# Mutating a nanobody against UPF0102 protein J5692_05175

The nanobody covers a surface of the Bacteroidales UPF0102 protein J5692_05175 made of neighbouring strands, their adjoining loops and parts of two helices. All structures and outcomes here are computed predictions that no measurement has verified.

Target: MDATGKRGEDAAALWLESRGHSILSRNWRGGRVELDIVSIDPEGIHFVEVKSRTAPVMADPAVNVNYAKQQHLVAAARKWLKGNPAFGDHEIFFDIITVIFDHKETHINYYRQAFIPTYA

Starting nanobody: QVQLVESGGGLVQAGGTLKLSCAASGSSIRIVLMAWYRQAPGKQRELVASINNGDRTKYADSVKGRFTISKDNAENTLYLRMNSLKPEDTAVYYCKASVYGPDEPGSYWGQGTQVTVSS

Folding the sequences together gives this model.
């Protein structure tokens, strides 16, 4: 992960904490799969994908997650949960945070439940 | 084993005040989230308030301005100060603690404490 990606994940983690989340894992790897941020809030476990960009950005970063990426994220989440079985009864959310660095400012958008996995 | 014990419930008249406590026990536990939930007769359990490990709080809209969540990290104790109580606050109140790390990870619930608000 490059320096911009690390800055983006740091900013996202701080933002999530400021909104009542606690960070459980960052840059988690399970074999061929990975998760940017895993957090918990009162509603459940959040698997958060972080997308960092440097301004100018002419449109919001794409927050739709294609089917192949959804399958990858679901597989990663299942592996994390297998290693953390005490959280198996929690609701699960797949979220996106976009971080846009704009000169002296950092702009963060949070897309809660960016997709709902299909059961397959 | 992590155990949560609630206390401070009881019968109170509308407009009254109660302070609930939840003592968490267990050696070397890392609590990452604590919360109060409540369940009224015939209703689903609902979040009342939460506090994360950075002391950021969240409240259900129905209790904002009336209830205050706090914790004492040295004693592993969670509090809920409830002011201006209404009959609709009548419920069993449950403490929840989420523990993460190598020692006894999981979500733990207390047994609940009854709060009854009479008109």
């Amino acid at each position: 992960m490059d320096a911009t990606g690390k800055r983006g994940e740091d900013a996202a983690a701080l933002w999530l904490e400021s909104r009542g989340h606690s960070i459980l894992s960052r840059n988690w790897r399970g074999g061929r799969v990975e998760l940017d941020i895993v957090s918990i809030d009162p509603e459940g476990i959040h698997f958060v994908e972080v997308k960092s960009r440097t301004a100018p950005v002419m449109a919001d970063p794409a927050v739709n997650v294609n089917y192949a990426k959804q399958q990858h994220l679901v597989a990663a989440a299942r592996k994390w949960l297998k290693g953390n079985p005490a959280f198996g009864d929690h609701e699960i959310f797949f979220d996106i945070i976009t971080v846009i660095f704009d000169h002296k400012e950092t702009h963060i958008n949070y897309y809660r439940q960016a997709f709902i996995p299909t059961y397959a | 084993q992590v155990q949560l014990v609630e206390s401070g419930g009881g019968l109170v008249q509308a407009g009254g005040t109660l302070k609930l406590s939840c003592a968490a026990s267990g050696s070397s536990i890392r609590i990452v989230l604590m919360a109060w939930y409540r369940q009224a007769p015939g209703k689903q359990r609902e979040l009342v308030a939460s506090i994360n490990n950075g002391d950021r709080t969240k409240y259900a809209d129905s209790v904002k301005g009336r209830f205050t969540i706090s914790k004492d990290n040295a004693e592993n104790t969670l509090y809920l100060r409830m002011n201006s109580l209404k009959p609709e606050d009548t419920a069993v109140y449950y403490c929840k603690a989420s523990v993460y790390g190598p020692d006894e990870p999981g979500s733990y619930w207390g047994q609940g404490t009854q709060v009854t608000v009479s008109s």

Target residues are always labelled as such; all other residues, and all mutations, belong to the nanobody.

At the start, V32 in CDR1 and N53 in CDR2 hydrogen-bond to target S22. N52 bonds to the backbone of target E17 and H21, R56 bonds to that of target S18, and K58 forms a salt bridge with target D41. L33, Y37, L47 and S50 gather around target P42. In CDR3, Y100 lies against target L24, W80 and F87, and S107 bonds to target H90. This design is the first lead, and each mutant is built on and compared with the current lead.

## 1. R30M, K58D, Y100L

Predicted binding after R30M, K58D and Y100L: sharply reduced. The mutant cannot be placed reliably, so only the old contacts offer clues. R30 merely grazes target I23, but K58D would set an acid beside target D41. Y100L removes an aromatic ring and the hydroxyl of a residue that bonds to target L24 and S25. Either change could be costly.

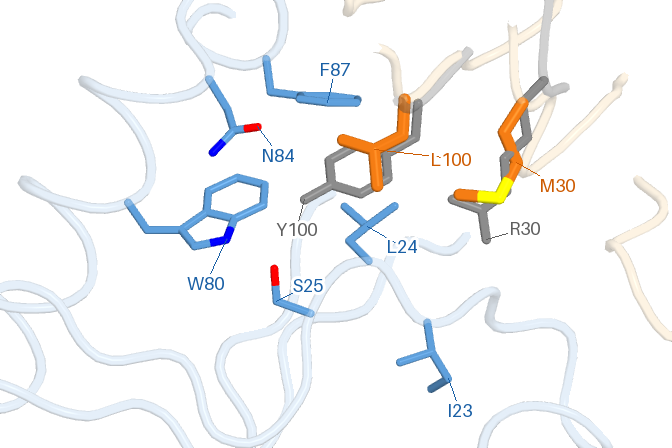
Y100L and R30M near target I23, L24, W80 and F87, with old side chains gray, new ones orange and target residues blue. Throughout, dashed lines are the polar contacts of just the one model drawn; only those that persist from model to model count as bonds in the text.

## 2. P105Y, G106I

Introducing P105Y and G106I is expected to lower binding greatly. Both original CDR3 residues brush target A86, and G106 also brushes target F87. No dependable pose emerges; perhaps the loop lacks room for two bulky side chains or needs glycine's flexibility.

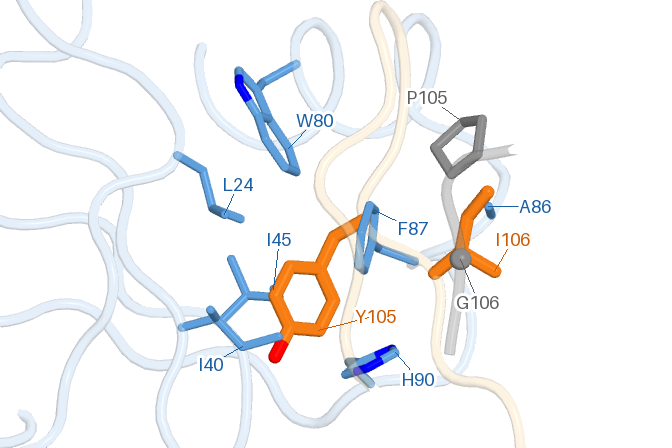
P105Y and G106I, laid onto the lead's pose, near target W80, A86, F87 and H90.

## 3. P105Y, G106Y

There is reason to expect that P105Y with G106Y makes binding much weaker. The light contacts with target A86 and F87 again give way to an uncertain pose. Tyrosine at 106 does not rescue the pair, though the shared P105Y could be responsible both times.

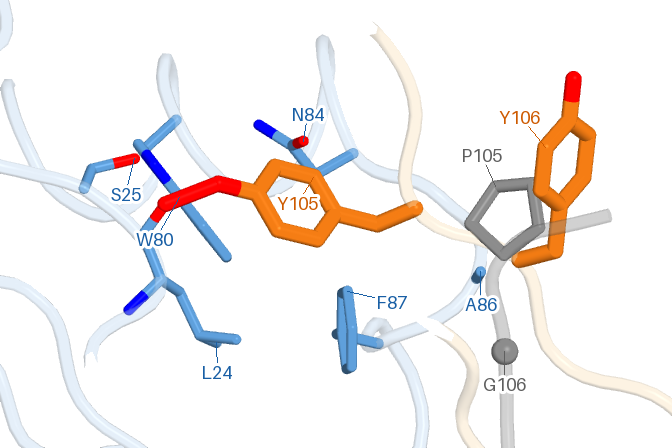
P105Y and G106Y beside target W80, N84, A86 and F87.

## 4. K96R, P105A

With K96R and P105A, predicted binding rises greatly. Where proline only skims target A86, alanine rests against target F87, plausibly because a less constrained loop can bring its methyl group to the ring. R96 keeps lysine's light contact with target H90 and adds one with target P42. Neither mutation is tested alone, and the gain comes despite losing the salt bridge from K58 to target D41. This mutant becomes the current lead.

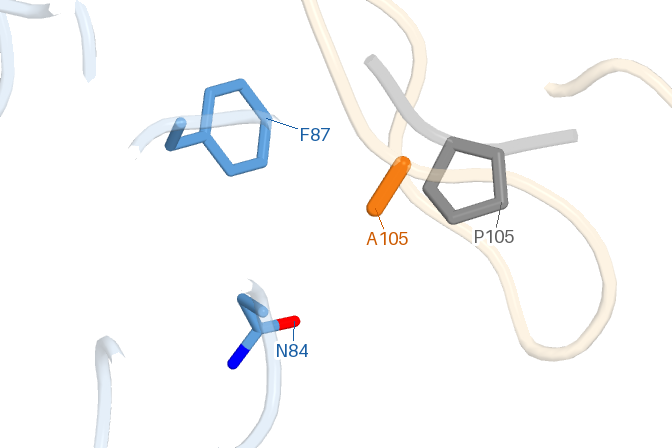
P105A beside target N84 and F87.

## 5. N53D, Y100F, D103G

Predicted affinity with N53D, Y100F and D103G: about level with the current lead. F100 loses the hydrogen bond to target S25 but keeps target L24, W80 and F87 and adds target N84, suggesting that the ring matters more than the hydroxyl. D53 bonds to target S22, though near the like charge of target E17. Position 103 makes no lasting contact either way. The mutations are not carried forward.

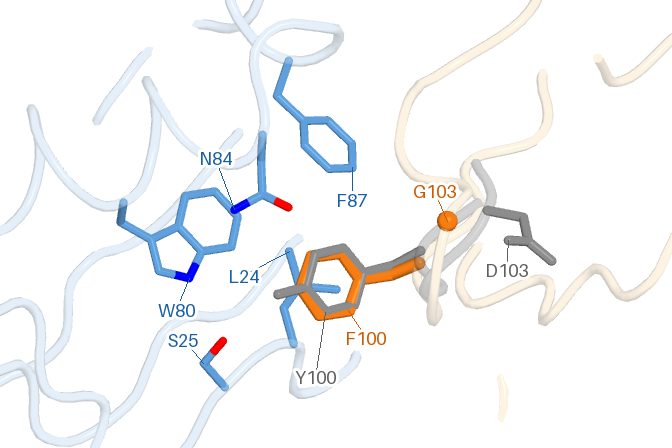
Y100F and D103G, with target L24, S25, W80 and F87.

## 6. S50L, R96E, S107G

Modelled binding after S50L, R96E and S107G: greatly reduced. S107G removes the hydroxyl at a position that bonds to target H90, R96E reverses a charge nearby, and S50L adds bulk beside target P42. Without a trustworthy pose, each remains a possible cause.

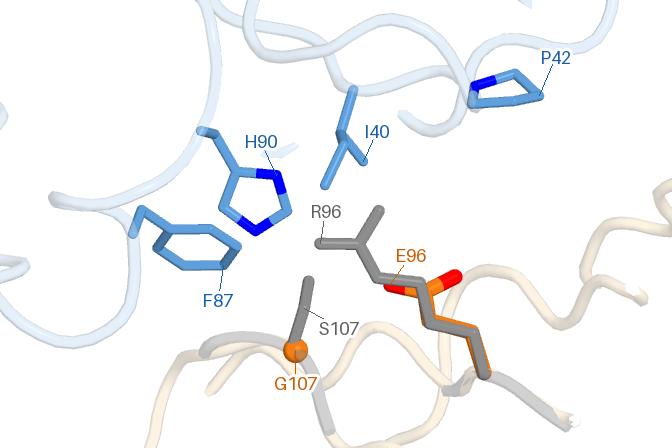
S107G and R96E near target I40, P42, F87 and H90.

## 7. N53D, S98D

Introducing N53D and S98D is predicted to lower binding steeply. D53 still bonds to target S22, but loses its backbone bond there and sits near acidic target E17. D98 presses against target I40, which serine hardly reaches. Since N53D is tolerated in mutant 5, burying a charge against isoleucine is the likelier cost.

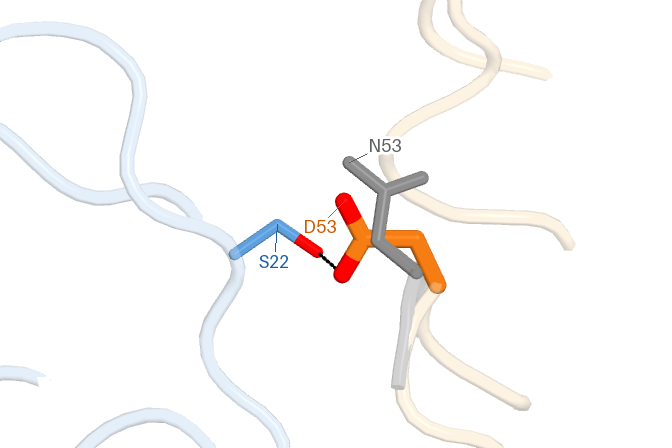
N53D beside target S22.

## 8. N52T, S107T

N52T with S107T is expected to make binding far weaker. T52 trades asparagine's bonds to the backbone of target E17 and H21 for one to target G20, while T107 leaves target H90 for the backbone of target A86. L33 and Y37 also lose hold of target P42. New packing around target I40 apparently does not compensate.

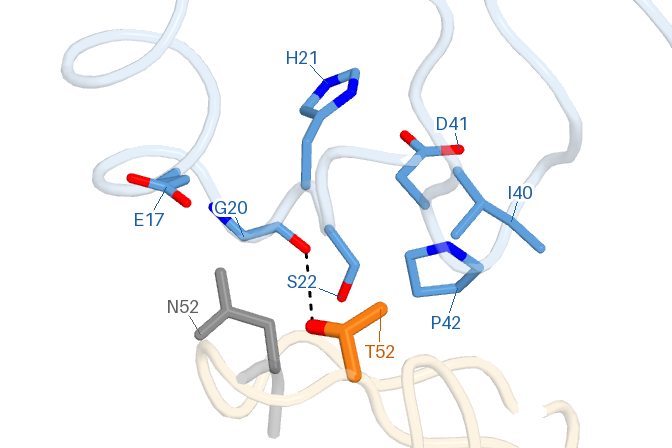
N52T among target E17, G20, H21, D41 and P42.

## 9. Y100W, A105L

With Y100W and A105L, computed binding drops sharply. The nanobody adopts a different pose: W100 leaves target L24, W80 and F87 for target G88, and L105 leaves target F87 for a patch including target R78, L81 and F94. The two larger side chains may not fit the original site together.

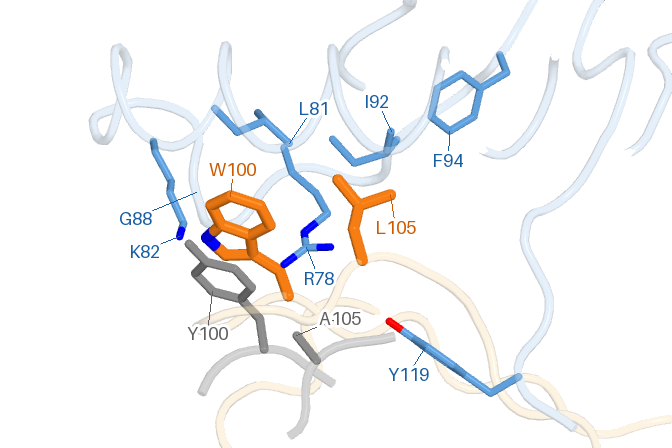
A105L and Y100W, with the old binder laid onto the new pose, near target R78, L81, G88 and F94.

## 10. N52L, G106L, S107T

Predicted affinity with N52L, G106L and S107T: a large decline from the current lead. No convincing pose is found. Leucine cannot reproduce the side-chain hydrogen bonds of N52 to the target backbone, and L106 may crowd target A86 and F87, but the three effects cannot be separated.

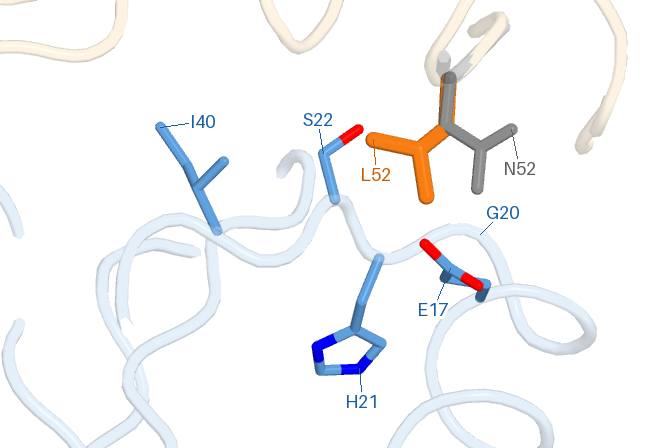
N52L, laid onto the lead's pose, near target E17, G20 and H21.

## 11. R96K, Y100L, S107K

Expected binding after R96K, Y100L and S107K: much reduced. The pose is unresolved, as in the earlier mutant carrying Y100L. Leucine may cover target L24, W80 and F87 less well than a flat ring, and a long lysine is unlikely to copy the bond from S107 to target H90.

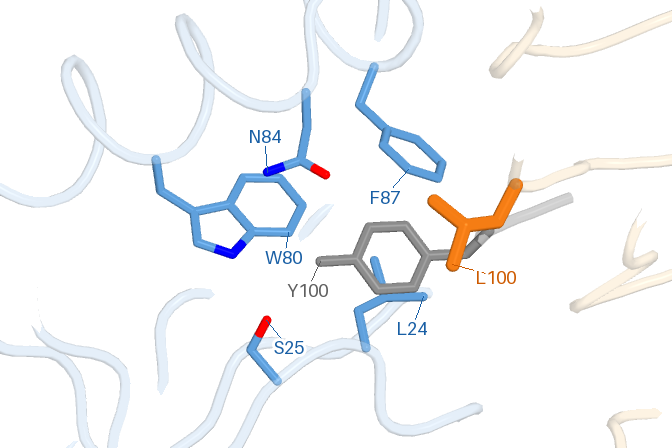
Y100L beside target L24, S25, W80 and F87.

## 12. N52T, Y100W

Introducing N52T and Y100W is predicted to lower binding by a wide margin. Tryptophan keeps tyrosine's hydrophobic partners, but the pose shifts, V32 loses its backbone bond to target S22, and L33 leaves target D41 and P42. T52 again bonds to target G20 in place of target E17 and H21, so the shorter side chain may be pulling CDR2 out of position.

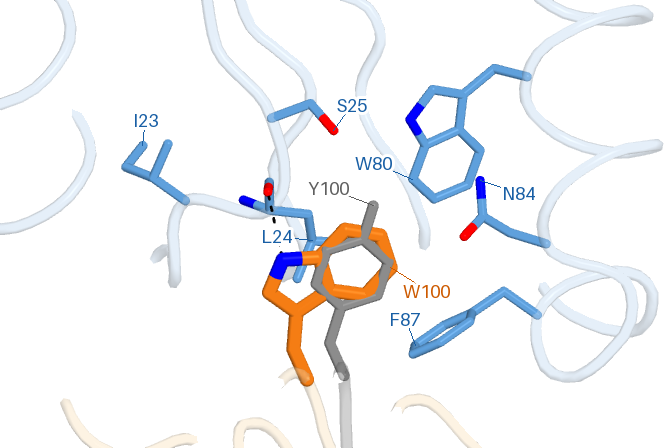
Y100W beside target L24, W80, N84 and F87.

## 13. Y100I, G106Y

There is reason to expect that Y100I with G106Y makes binding much weaker. I100 retains only target L24, giving up target W80 and F87, while Y106 just grazes target A86 despite its size. The pose shifts, breaking the bonds from V32 to target S22 and from Y37 to target P42. Lost aromatic packing is a plausible contributor.

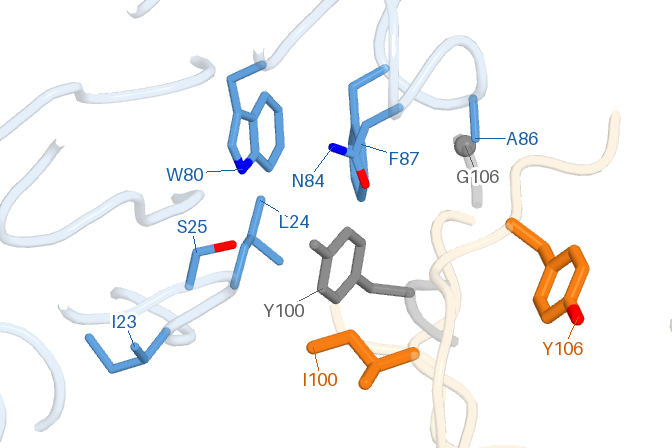
Y100I and G106Y near target L24, W80, A86 and F87.

## 14. G54Q, Y100F, D103G

With G54Q, Y100F and D103G, predicted binding rises. Q54 in CDR2 lies against target E17, where glycine has no stable contact. F100 keeps the ring on target L24, W80 and F87, and position 103 still makes no consistent contact. S50 also settles onto target P42, and N53 gains a bond to target S22.

Mutant 5 shares Y100F and D103G without a gain, which points toward G54Q, although N53D there could have masked a benefit. All three mutations join the current lead.

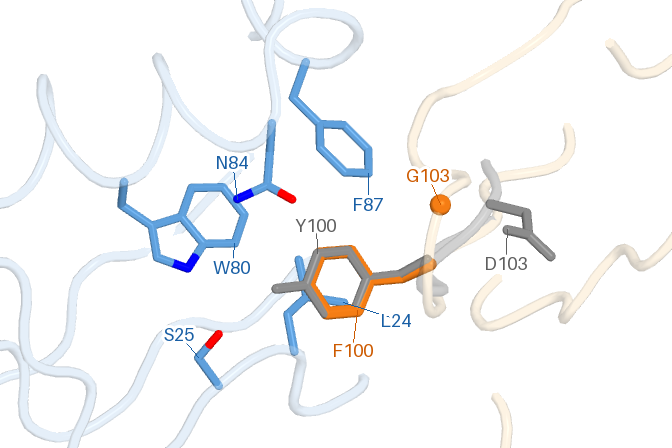
Y100F and D103G, with target L24, W80, N84 and F87.

## 15. R96K, V99T

Predicted affinity with R96K and V99T: a steep decline from the current lead. R96 now hydrogen-bonds to target H90, whereas lysine only brushes it, so arginine's longer reach may matter. T99 skims target F87 just as valine does, and the contacts do not reveal its role. The salt bridge from K58 to target D41 returns without rescuing the mutant.

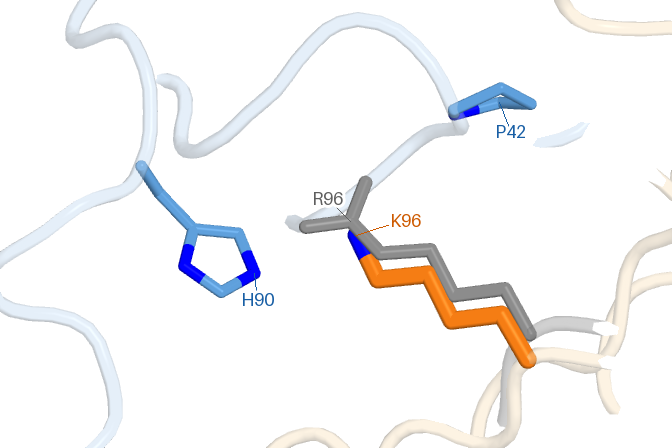
R96K near target P42 and H90.

## 16. R56G, S107T

Modelled binding after R56G and S107T: reduced. Glycine gives up arginine's packing and hydrogen bond at target S18, and N53 loses its backbone bond to target S22. T107 keeps the bond to target H90, making R56G the more likely cause.

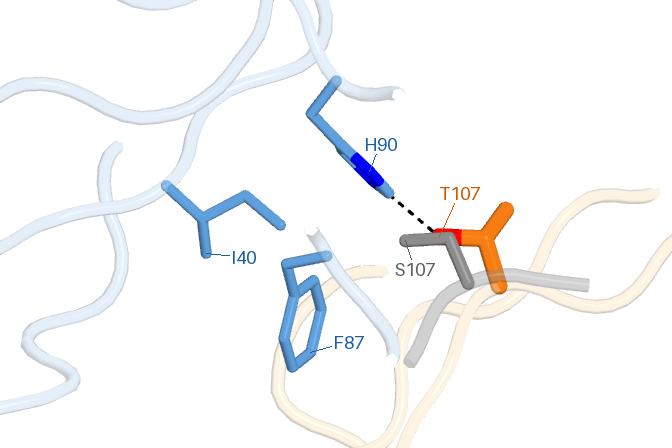
S107T near target I40, F87 and H90.

## 17. R56G, S98D

Introducing R56G and S98D is expected to lower binding. The hold on target S18 disappears again, D98 brings a charge against hydrophobic target I40, and R96 switches its bond from target H90 to the backbone of target P42. Either mutation could contribute, and neither is kept.

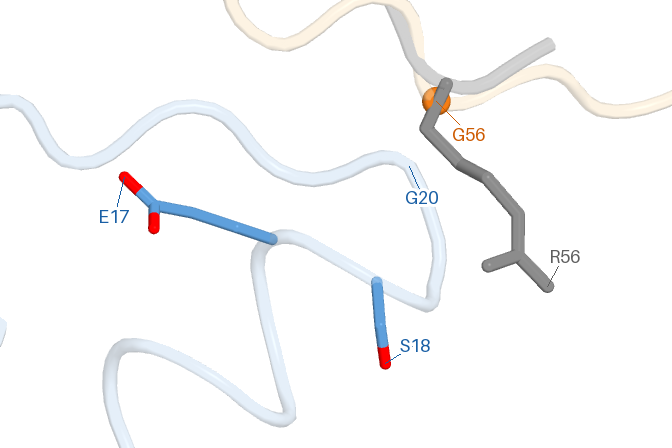
R56G beside target E17, S18 and G20.

## What this target wants from a binder

The best design overall is mutant 14, carrying G54Q, K96R, Y100F, D103G and A105 from P105A. It is predicted to bind far better than the start, with a confidently modelled interface.

Final nanobody: QVQLVESGGGLVQAGGTLKLSCAASGSSIRIVLMAWYRQAPGKQRELVASINNQDRTKYADSVKGRFTISKDNAENTLYLRMNSLKPEDTAVYYCRASVFGPGEAGSYWGQGTQVTVSS

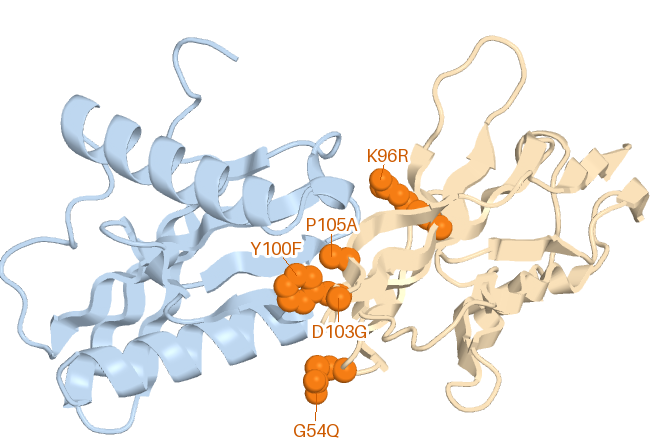
The final complex, with the target pale blue, the nanobody pale orange and side chains that differ from the start as orange spheres.

In CDR3, the predictions favor phenylalanine or tyrosine at 100 against target L24, W80 and F87, with a small alanine at 105 and glycine at 106. Arginine at 96 and serine at 107 supply hydrogen bonds to target H90.

In CDR2, they favor polar side chains with enough reach: N52 and R56 for the backbone of target E17, S18 and H21, N53 for target S22, and Q54 alongside target E17. The best design also keeps V32 bonded to target S22, and L33, Y37, L47 and S50 around target P42. The salt bridge to target D41 appears dispensable.

The predictions disfavor aliphatic residues or tryptophan at 100, bulk at 105 and 106, an acid at 98 against target I40, and replacement of N52, R56 or R96. Because every mutant combines several changes, these preferences for single positions remain inferences.